Interface mutations in a nanobody designed against a zinc-finger domain protein

The target was a transcription factor zinc-finger domain-containing protein from Pseudomonadota, of which the sequence used may be a single domain. The site spanned a helical stretch, several strand residues and neighbouring loops.

Target sequence: MLDERTMRDFGARDEDEQQAFLTQTWCDKCQQANLGMHTVIEYELKGVLFIEGKCTGCGEPVLTELTDDDF

Starting nanobody (VHH, 116 residues): QLQLVESGGGLVQAGGSLRLSCTASGSTHNMGWFRQGPGKEREFVAYIGGILGITYYADSVKGRFTISRDNAKNTLYLQMNSLKSEDTAVYYCAAIKYGIQGDAVWGKGTRVTVSS

Predicted structure:
Amino acid sequence: MLDERTMRDFGARDEDEQQAFLTQTWCDKCQQANLGMHTVIEYELKGVLFIEGKCTGCGEPVLTELTDDDF
Amino acid sequence: QLQLVESGGGLVQAGGSLRLSCTASGSTHNMGWFRQGPGKEREFVAYIGGILGITYYADSVKGRFTISRDNAKNTLYLQMNSLKSEDTAVYYCAAIKYGIQGDAVWGKGTRVTVSS
Repeated sequence: MLDERTMRDFGARDEDEQQAFLTQTWCDKCQQANLGMHTVIEYELKGVLFIEGKCTGCGEPVLTELTDDDF
Repeated sequence: QLQLVESGGGLVQAGGSLRLSCTASGSTHNMGWFRQGPGKEREFVAYIGGILGITYYADSVKGRFTISRDNAKNTLYLQMNSLKSEDTAVYYCAAIKYGIQGDAVWGKGTRVTVSS
């Protein structure tokens, strides 16, 4: 189960997109939007893309799921 | 293109309940509810993830509001209980690409007024 993660290269994303993920965050512990996150990894698990980092304000995990579908 | 239409807003007494709906014109993924009170910036209310269904809430609404969705109907819900005057706002549905509100598609809003 845990062995199914496929690591991806977050740094390969367009720079504006990288910045959007790094800055447009919600930290549930801090109860604040847009504190940002660092130490970011990107991976795919069961067809769902995840971008995971640590809240800049408190260090707690921030996880964003993203699909390949556009709105 | 994706369109979102909110409904269910209205006038309600403090302590009352109201359920908002948001119908999408197509399939959606991560979604949320936001609100804008008189003279205030739009603020986060609730979020639900598209695949895992993980929810987040602003502290001001935790325990009182519940976000849910019915994917068969392309509809997002917000159940609002124990309403307070400070919940008075225009409520917006959002389909979200990044984080909590990044690159979002927004509905036109539905007004909720909580009277004492």

Residues were numbered sequentially along each chain, not by an antibody scheme. All structures and outcomes were computed, so every verdict on binding is a prediction resting on a modelled interface score. Each mutant of the binder was made from, and compared with, the best design so far, called the incumbent.

The first mutant carried p.Tyr56Ile + p.Asp103Ser. Binder Tyr56 had rested against target Trp26 and Asp28, whereas Asp103 had only grazed target Gln24. The mutant ranked worse than the starting design. It could not be placed confidently on the target; loss of the aromatic ring beside target Trp26 was a plausible cause, although the mutations were not separated.

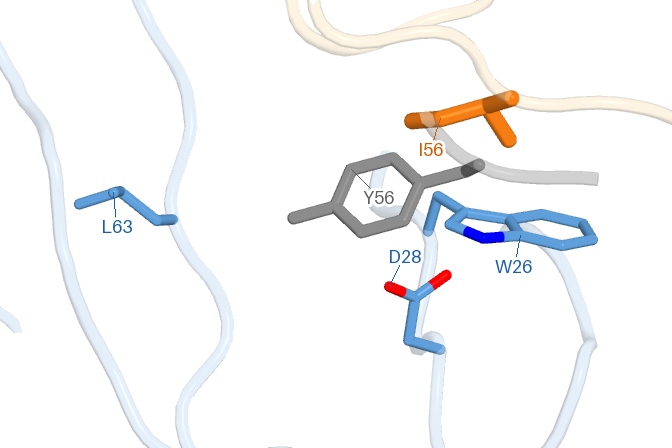
The binder mutation p.Tyr56Ile, with the old side chain in gray, the new one in orange and target Trp26, Asp28 and Leu63 in blue. Throughout, dashed lines are the polar contacts of just the one model drawn; the discussion ignores those that don't recur across predictions.

In p.Gly99Phe, a large ring replaced a glycine that had lightly touched target Gln24 and Thr64. This was far inferior by the score. No reliable pose emerged, suggesting that the position lacked room for the ring or needed the backbone freedom of glycine.

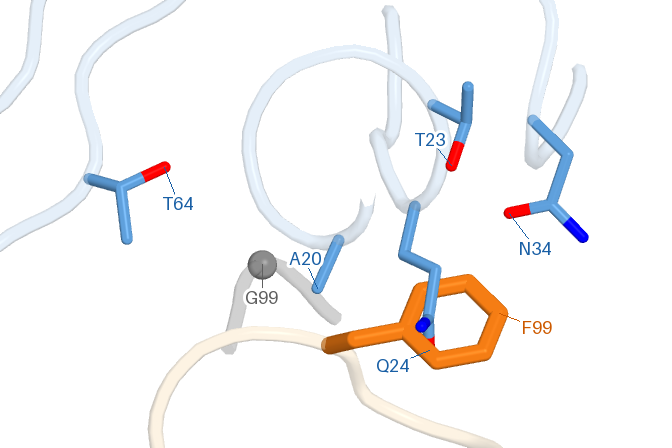
The p.Gly99Phe mutant laid onto the earlier design's pose, near target Ala20, Gln24 and Thr64.

Another glycine, in marginal contact with target Gln24, was changed by p.Gly102Asp. The mutation was predicted to be very harmful. The binding pose became uncertain, perhaps because a side chain here disturbed the shape of the binder loop.

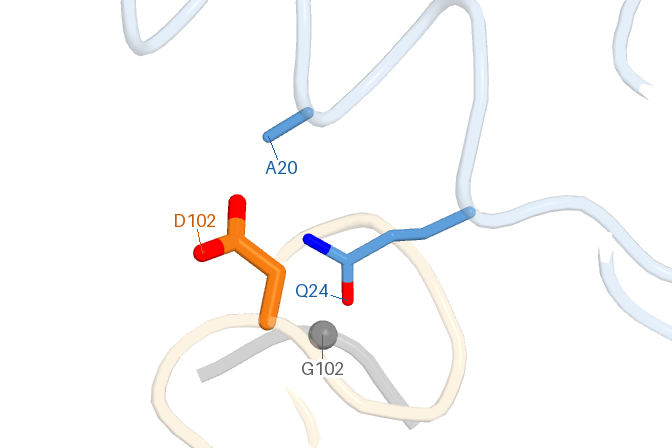
The p.Gly102Asp mutant superimposed on the earlier pose, with target Ala20 and Gln24.

The pair p.Gly50Ser + p.Tyr98Arg altered a glycine that had just reached target Glu65 and a tyrosine that had lain against Ala20 and Phe21 of the target helix. The mutant ranked far worse and had no dependable pose. Arginine may have been a poor substitute for a ring on this nonpolar patch, but the serine could also have contributed.

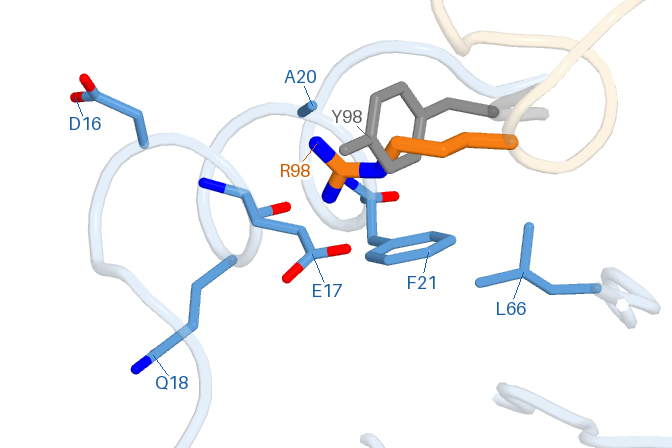
The p.Tyr98Arg mutation overlaid on the earlier pose, beside target Glu17, Ala20 and Phe21.

In p.Tyr56Phe + p.Tyr98Trp, other aromatics replaced the tyrosines that had contacted target Trp26 and Asp28, and target Ala20 and Phe21, respectively. The result was inferior by the score, and the starting design remained the incumbent. New contacts could not be assigned with confidence. Aromatic character alone appeared insufficient, with either the missing hydroxyl or the larger indole a possible cause.

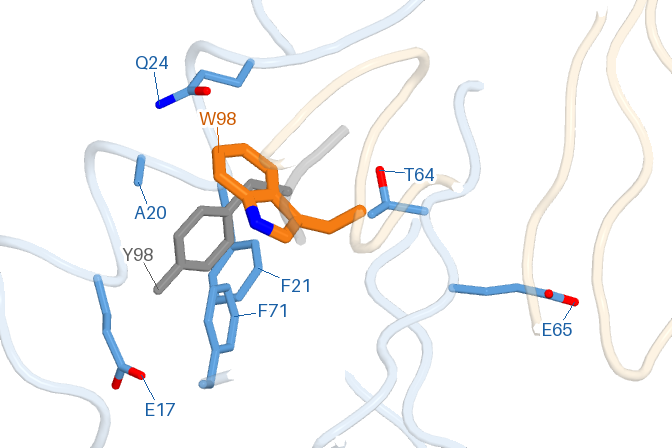
The p.Tyr98Trp mutation among target Glu17, Ala20, Phe21 and Gln24.

The next mutant was p.Gly49Ser + p.Ile100Phe. Binder Gly49 had scarcely met target Glu65, and Ile100 had leaned on target Trp26. The modelled interface improved greatly, and this mutant became the incumbent. Ser49 lay against target Glu65 and hydrogen-bonded to it. Phe100 contacted target Thr25, Trp26 and Ala33 and formed a backbone-to-backbone hydrogen bond with target Gln24, to which the backbone of binder Gly102 now also bonded. A hydroxyl suits a carboxylate, and a phenyl ring can cover more of a loop than isoleucine, so either mutation or both could have supplied the gain.

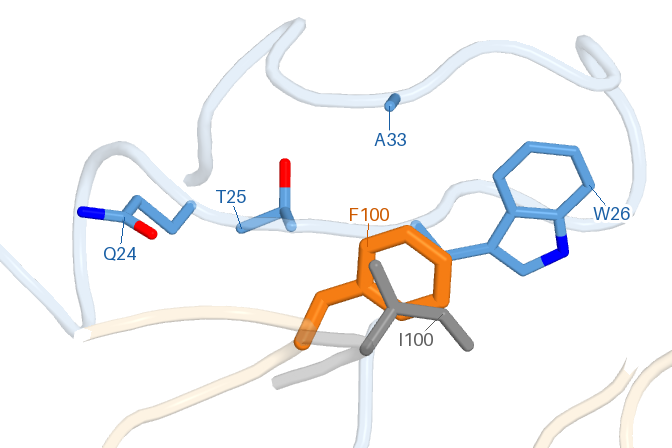
The p.Ile100Phe mutation with target Gln24, Thr25, Trp26 and Ala33.

On this background, p.His29Ser + p.Gly102Tyr replaced a histidine lying along target Glu65, Leu66 and Thr67 and the glycine bonded to target Gln24. The combination was predicted to be strongly harmful. No trustworthy pose was obtained; the smaller residue may have given up contact surface, and the tyrosine may have distorted its loop.

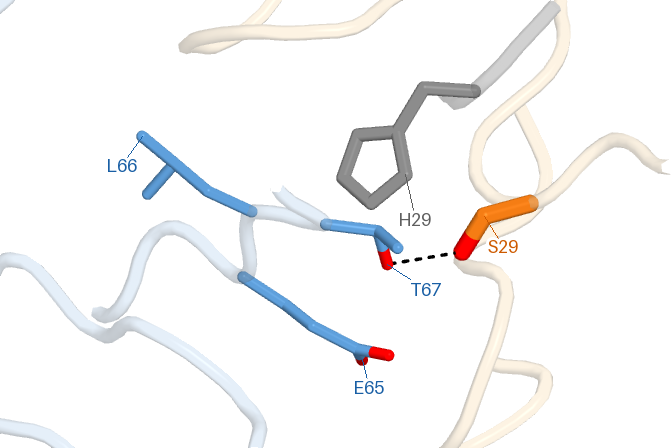
The p.His29Ser mutation next to target Glu65, Leu66 and Thr67.

Two hydrophobic side chains were shortened in p.Ile51Ala + p.Leu52Ser. Binder Ile51 had touched target Val48, Leu52 had touched target Phe50 and Glu65, and both backbones had hydrogen-bonded to that glutamate. The mutant ranked better and was carried forward. Ala51 still reached target Val48, the backbone bonds persisted, and Ser52 added a side-chain hydrogen bond to target Glu65. The extra polar partner for the carboxylate probably outweighed the lost leucine contacts, although neither mutation was tested alone.

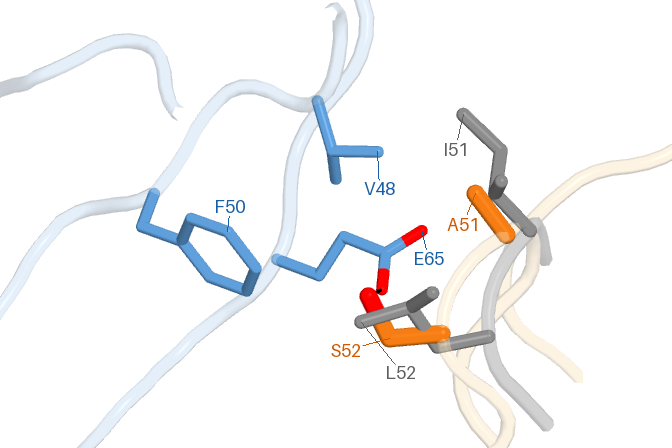
The p.Ile51Ala + p.Leu52Ser pair with target Val48, Phe50 and Glu65.

The mutation p.Ile54Leu exchanged isomers at a position that had only brushed target Phe50 and Leu63. It was superior by the score and was kept in the new incumbent. Leu54 settled against target Leu63, and binder Ser52 gained contact with target Phe50. Moving the branch point away from the backbone presumably gave a closer fit to these hydrophobic strand residues.

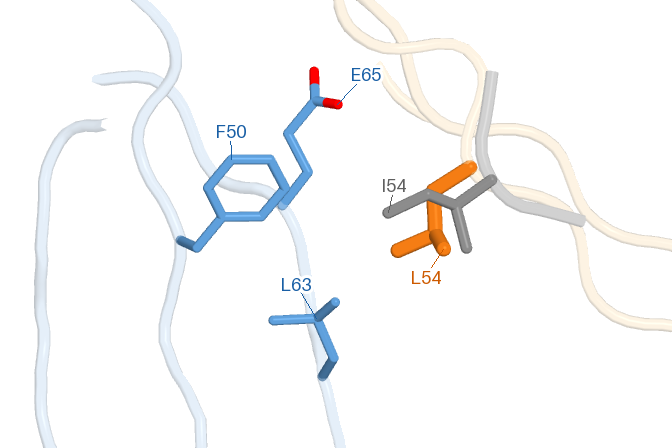
The p.Ile54Leu mutation beside target Phe50, Leu63 and Glu65.

With p.Ala51Tyr, a phenol ring was added to the residue that had contacted target Val48 and bonded through its backbone to target Glu65. The mutant ranked far worse. Its placement was uncertain; since both alanine and isoleucine had been accommodated here, tyrosine may have exceeded the available space.

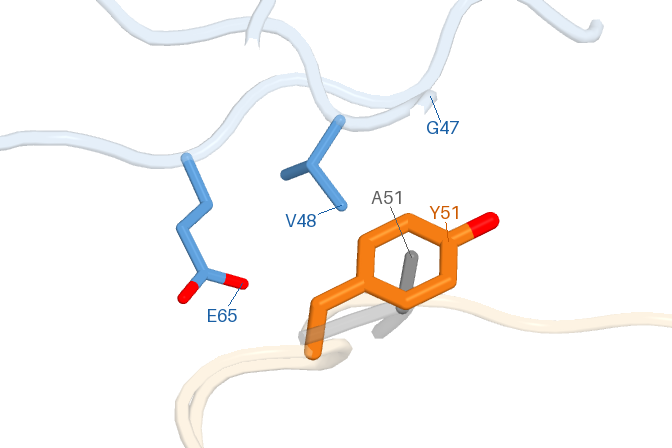
The p.Ala51Tyr mutation near target Gly47, Val48 and Glu65.

Adjacent loop residues were changed in p.Gly99Ser + p.Phe100Asn. The glycine had skimmed target Phe21, Gln24 and Thr64, while the phenylalanine had covered target Thr25, Trp26 and Ala33 and bonded to the backbone of target Gln24. By the score, the pair was markedly inferior, and it yielded no reliable complex. A small amide would be unlikely to replace the ring's nonpolar surface, though losing the glycine could have been damaging by itself.

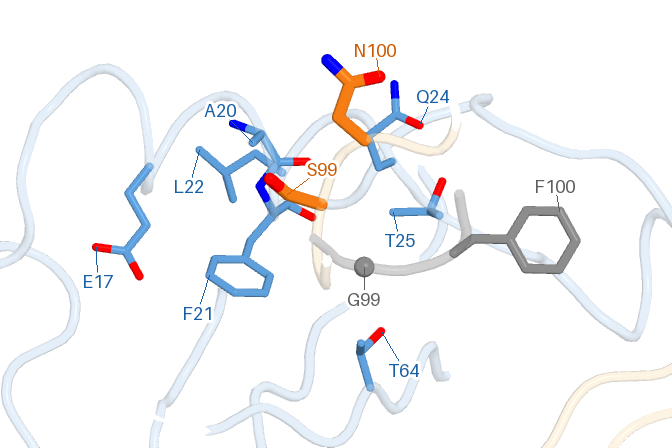
The p.Gly99Ser + p.Phe100Asn mutant laid onto the earlier pose, with target Phe21, Gln24, Thr25 and Thr64.

The following mutant combined p.His29Ala + p.Gly102Lys. In the incumbent, His29 hydrogen-bonded to target Glu65 and lay against it and target Leu66, Thr67 and Phe71; the Gly102 backbone bonded to target Gln24. The modelled interface deteriorated sharply, leaving no well-defined pose. Removal of the imidazole and addition of a side chain at binder position 102 were both credible causes.

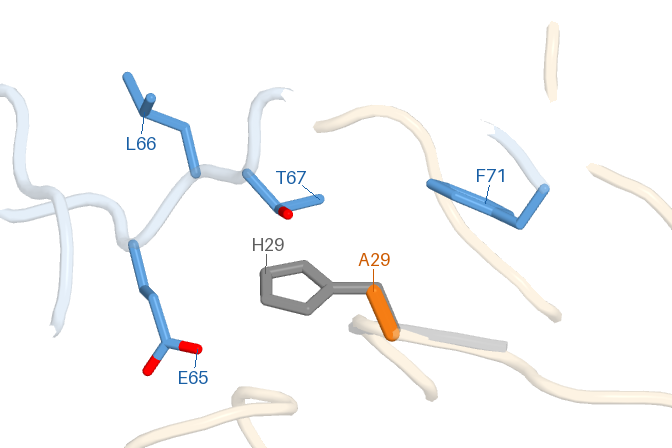
The p.His29Ala mutation superimposed on the earlier pose, with target Glu65, Leu66, Thr67 and Phe71.

In p.Gly50His + p.Ser52Asn, both original residues had made backbone hydrogen bonds to target Glu65, and the serine had also bonded to it by its hydroxyl and touched target Phe50. This mutant ranked much worse. His50 contacted target Thr67 in place of the glutamate, Asn52 kept only its backbone bond, and binder His29 lost its contacts with target Glu65 and Leu66. The larger residues seemed to have disrupted the arrangement around the carboxylate.

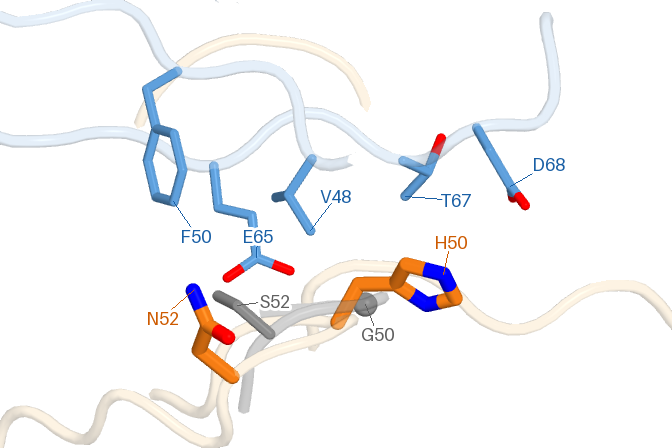
The p.Gly50His + p.Ser52Asn pair among target Val48, Phe50, Glu65 and Thr67.

The pair p.Ala51Ile + p.Ser52Leu restored the starting residues, now alongside binder Leu54. The alanine and serine had touched target Val48 and Phe50, respectively, and both had bonded to target Glu65. The reversal was predicted to be very harmful. The larger side chains still met target Val48 and Phe50, and the backbone bonds survived, but the hydroxyl bond was gone. Binder Leu54 also lost contact with target Leu63, and binder Tyr56 lost a hydrogen bond to that residue's backbone, suggesting that the added bulk displaced neighbours from the strand.

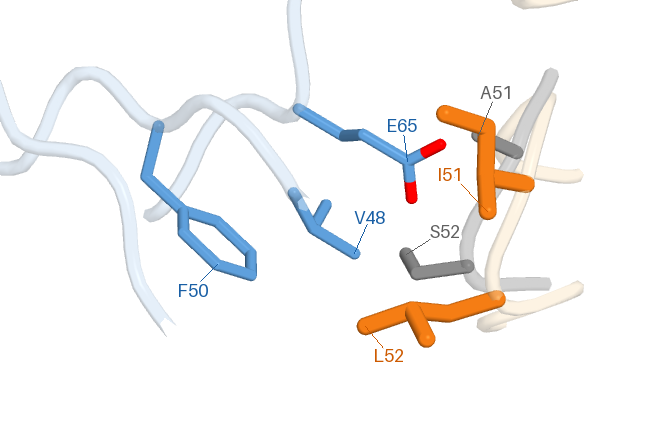
The p.Ala51Ile + p.Ser52Leu pair beside target Val48, Phe50 and Glu65.

Next, p.Ser49Arg + p.Gly102Gln replaced the serine hydrogen-bonded to target Glu65 and the glycine bonded to target Gln24. The mutant was far inferior by the score and could not be positioned reliably. Although arginine complements glutamate in charge, it may have been too long for a place that suited serine, and its effect could not be separated from that of the glutamine.

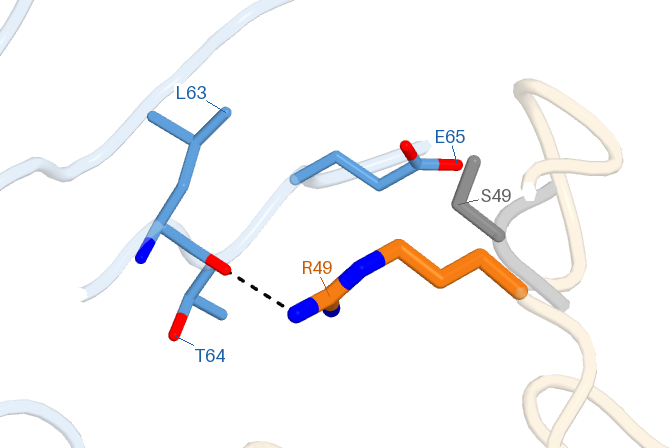
The p.Ser49Arg mutation with target Leu63, Thr64 and Glu65.

The mutant p.Asn30Lys + p.Gly102Ser changed an asparagine that had hydrogen-bonded to the backbone of target Glu65, together with the same glycine at target Gln24. It ranked far below the incumbent, with no credible pose. Lysine may have failed to reproduce the short amide's bond, or even serine may have been too much at binder position 102.

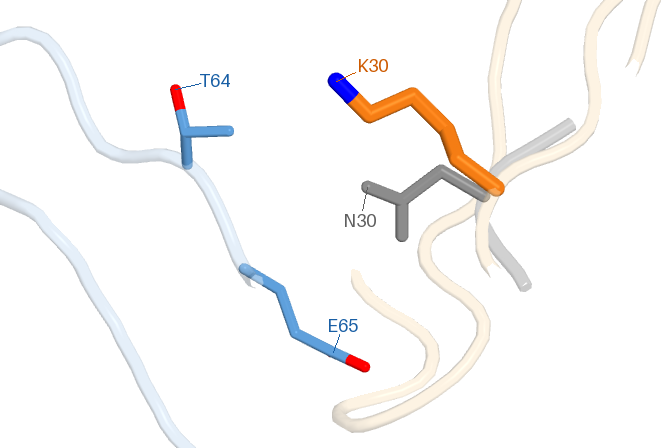
The p.Asn30Lys mutation overlaid on the earlier pose, near target Thr64 and Glu65.

Made alone, p.His29Ser removed the ring that had bonded to target Glu65 and also contacted target Leu66, Thr67 and Phe71. The modelled interface deteriorated greatly. Ser29 reached only target Thr67, and new contacts from binder Leu2 and Ala95 to target Phe71 evidently did not compensate. This isolated the histidine's importance, which probably lay in combining a hydrogen bond with a broad contact surface.

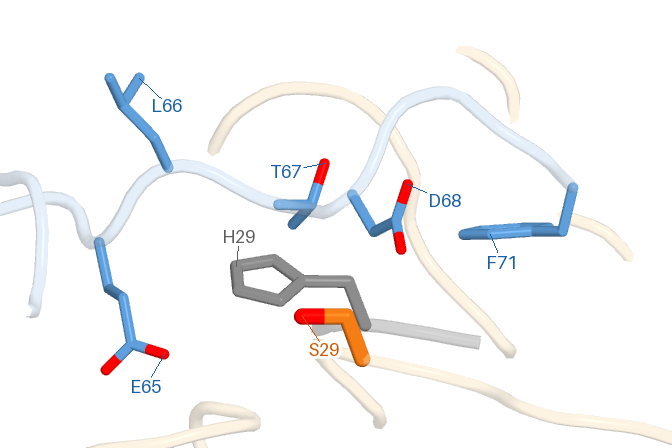
The p.His29Ser mutation among target Glu65, Leu66, Thr67 and Phe71.

In p.Gly50Lys, a long basic side chain was placed on a residue whose backbone had bonded to target Glu65. The mutant ranked worse. Lys50 kept that bond and formed no salt bridge, so the contacts did not explain the decline.

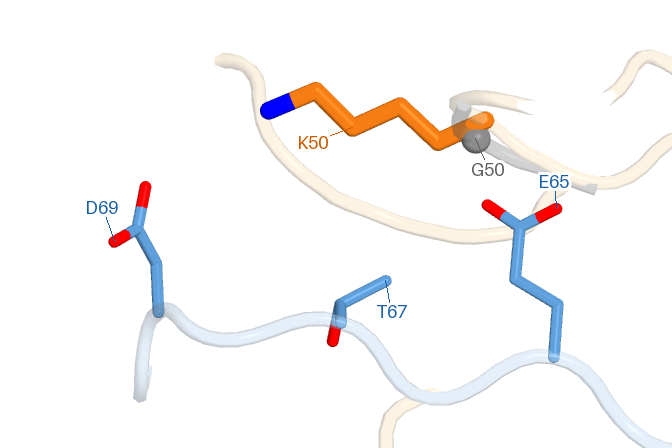
The p.Gly50Lys mutation near target Glu65, Thr67 and Asp69.

The best design overall carried p.Gly49Ser + p.Ile51Ala + p.Leu52Ser + p.Ile54Leu + p.Ile100Phe. It ranked far better than the starting design, and its interface was predicted with confidence.

Final sequence: QLQLVESGGGLVQAGGSLRLSCTASGSTHNMGWFRQGPGKEREFVAYISGASGLTYYADSVKGRFTISRDNAKNTLYLQMNSLKSEDTAVYYCAAIKYGFQGDAVWGKGTRVTVSS

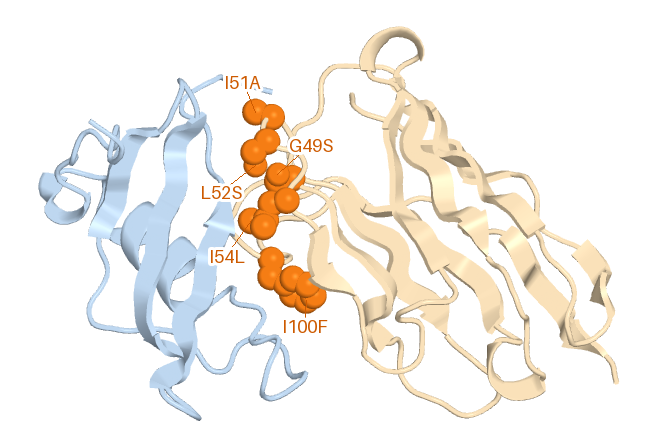
The final complex, with the target in pale blue, the binder in pale orange and the side chains that differ from the start as orange spheres.

Taken together, the predictions favored a binder that surrounded target Glu65 with compact hydrogen-bonding groups: the hydroxyls of Ser49 and Ser52, the backbone of positions 50 to 52, the ring of His29, and Asn30 at the glutamate's backbone. Nearby, they favored a close hydrophobic fit, with binder Ala51 on target Val48 and Leu54 on target Leu63. Aromatic residues carried much of the remaining interface, with binder Phe100 and Tyr56 at target Trp26 and Tyr98 on the target helix. Binder Phe44 on target Trp26, the Lys62 salt bridge to target Asp28, and the bonds from binder Tyr57 and Asp59 to target Gln31 were present but never tested.

The predictions disfavored bulky residues at binder positions 49 to 52, shortening His29, and replacing Gly50, Gly99 or Gly102. Mutants that replaced binder Ser49, Asn30, Tyr56, Tyr98 or Phe100 also ranked worse, although that evidence came only from paired mutations. No mutant that introduced lysine or arginine was predicted to be helpful, despite the acidic target, so fit and hydrogen-bond geometry appeared to matter more than added positive charge.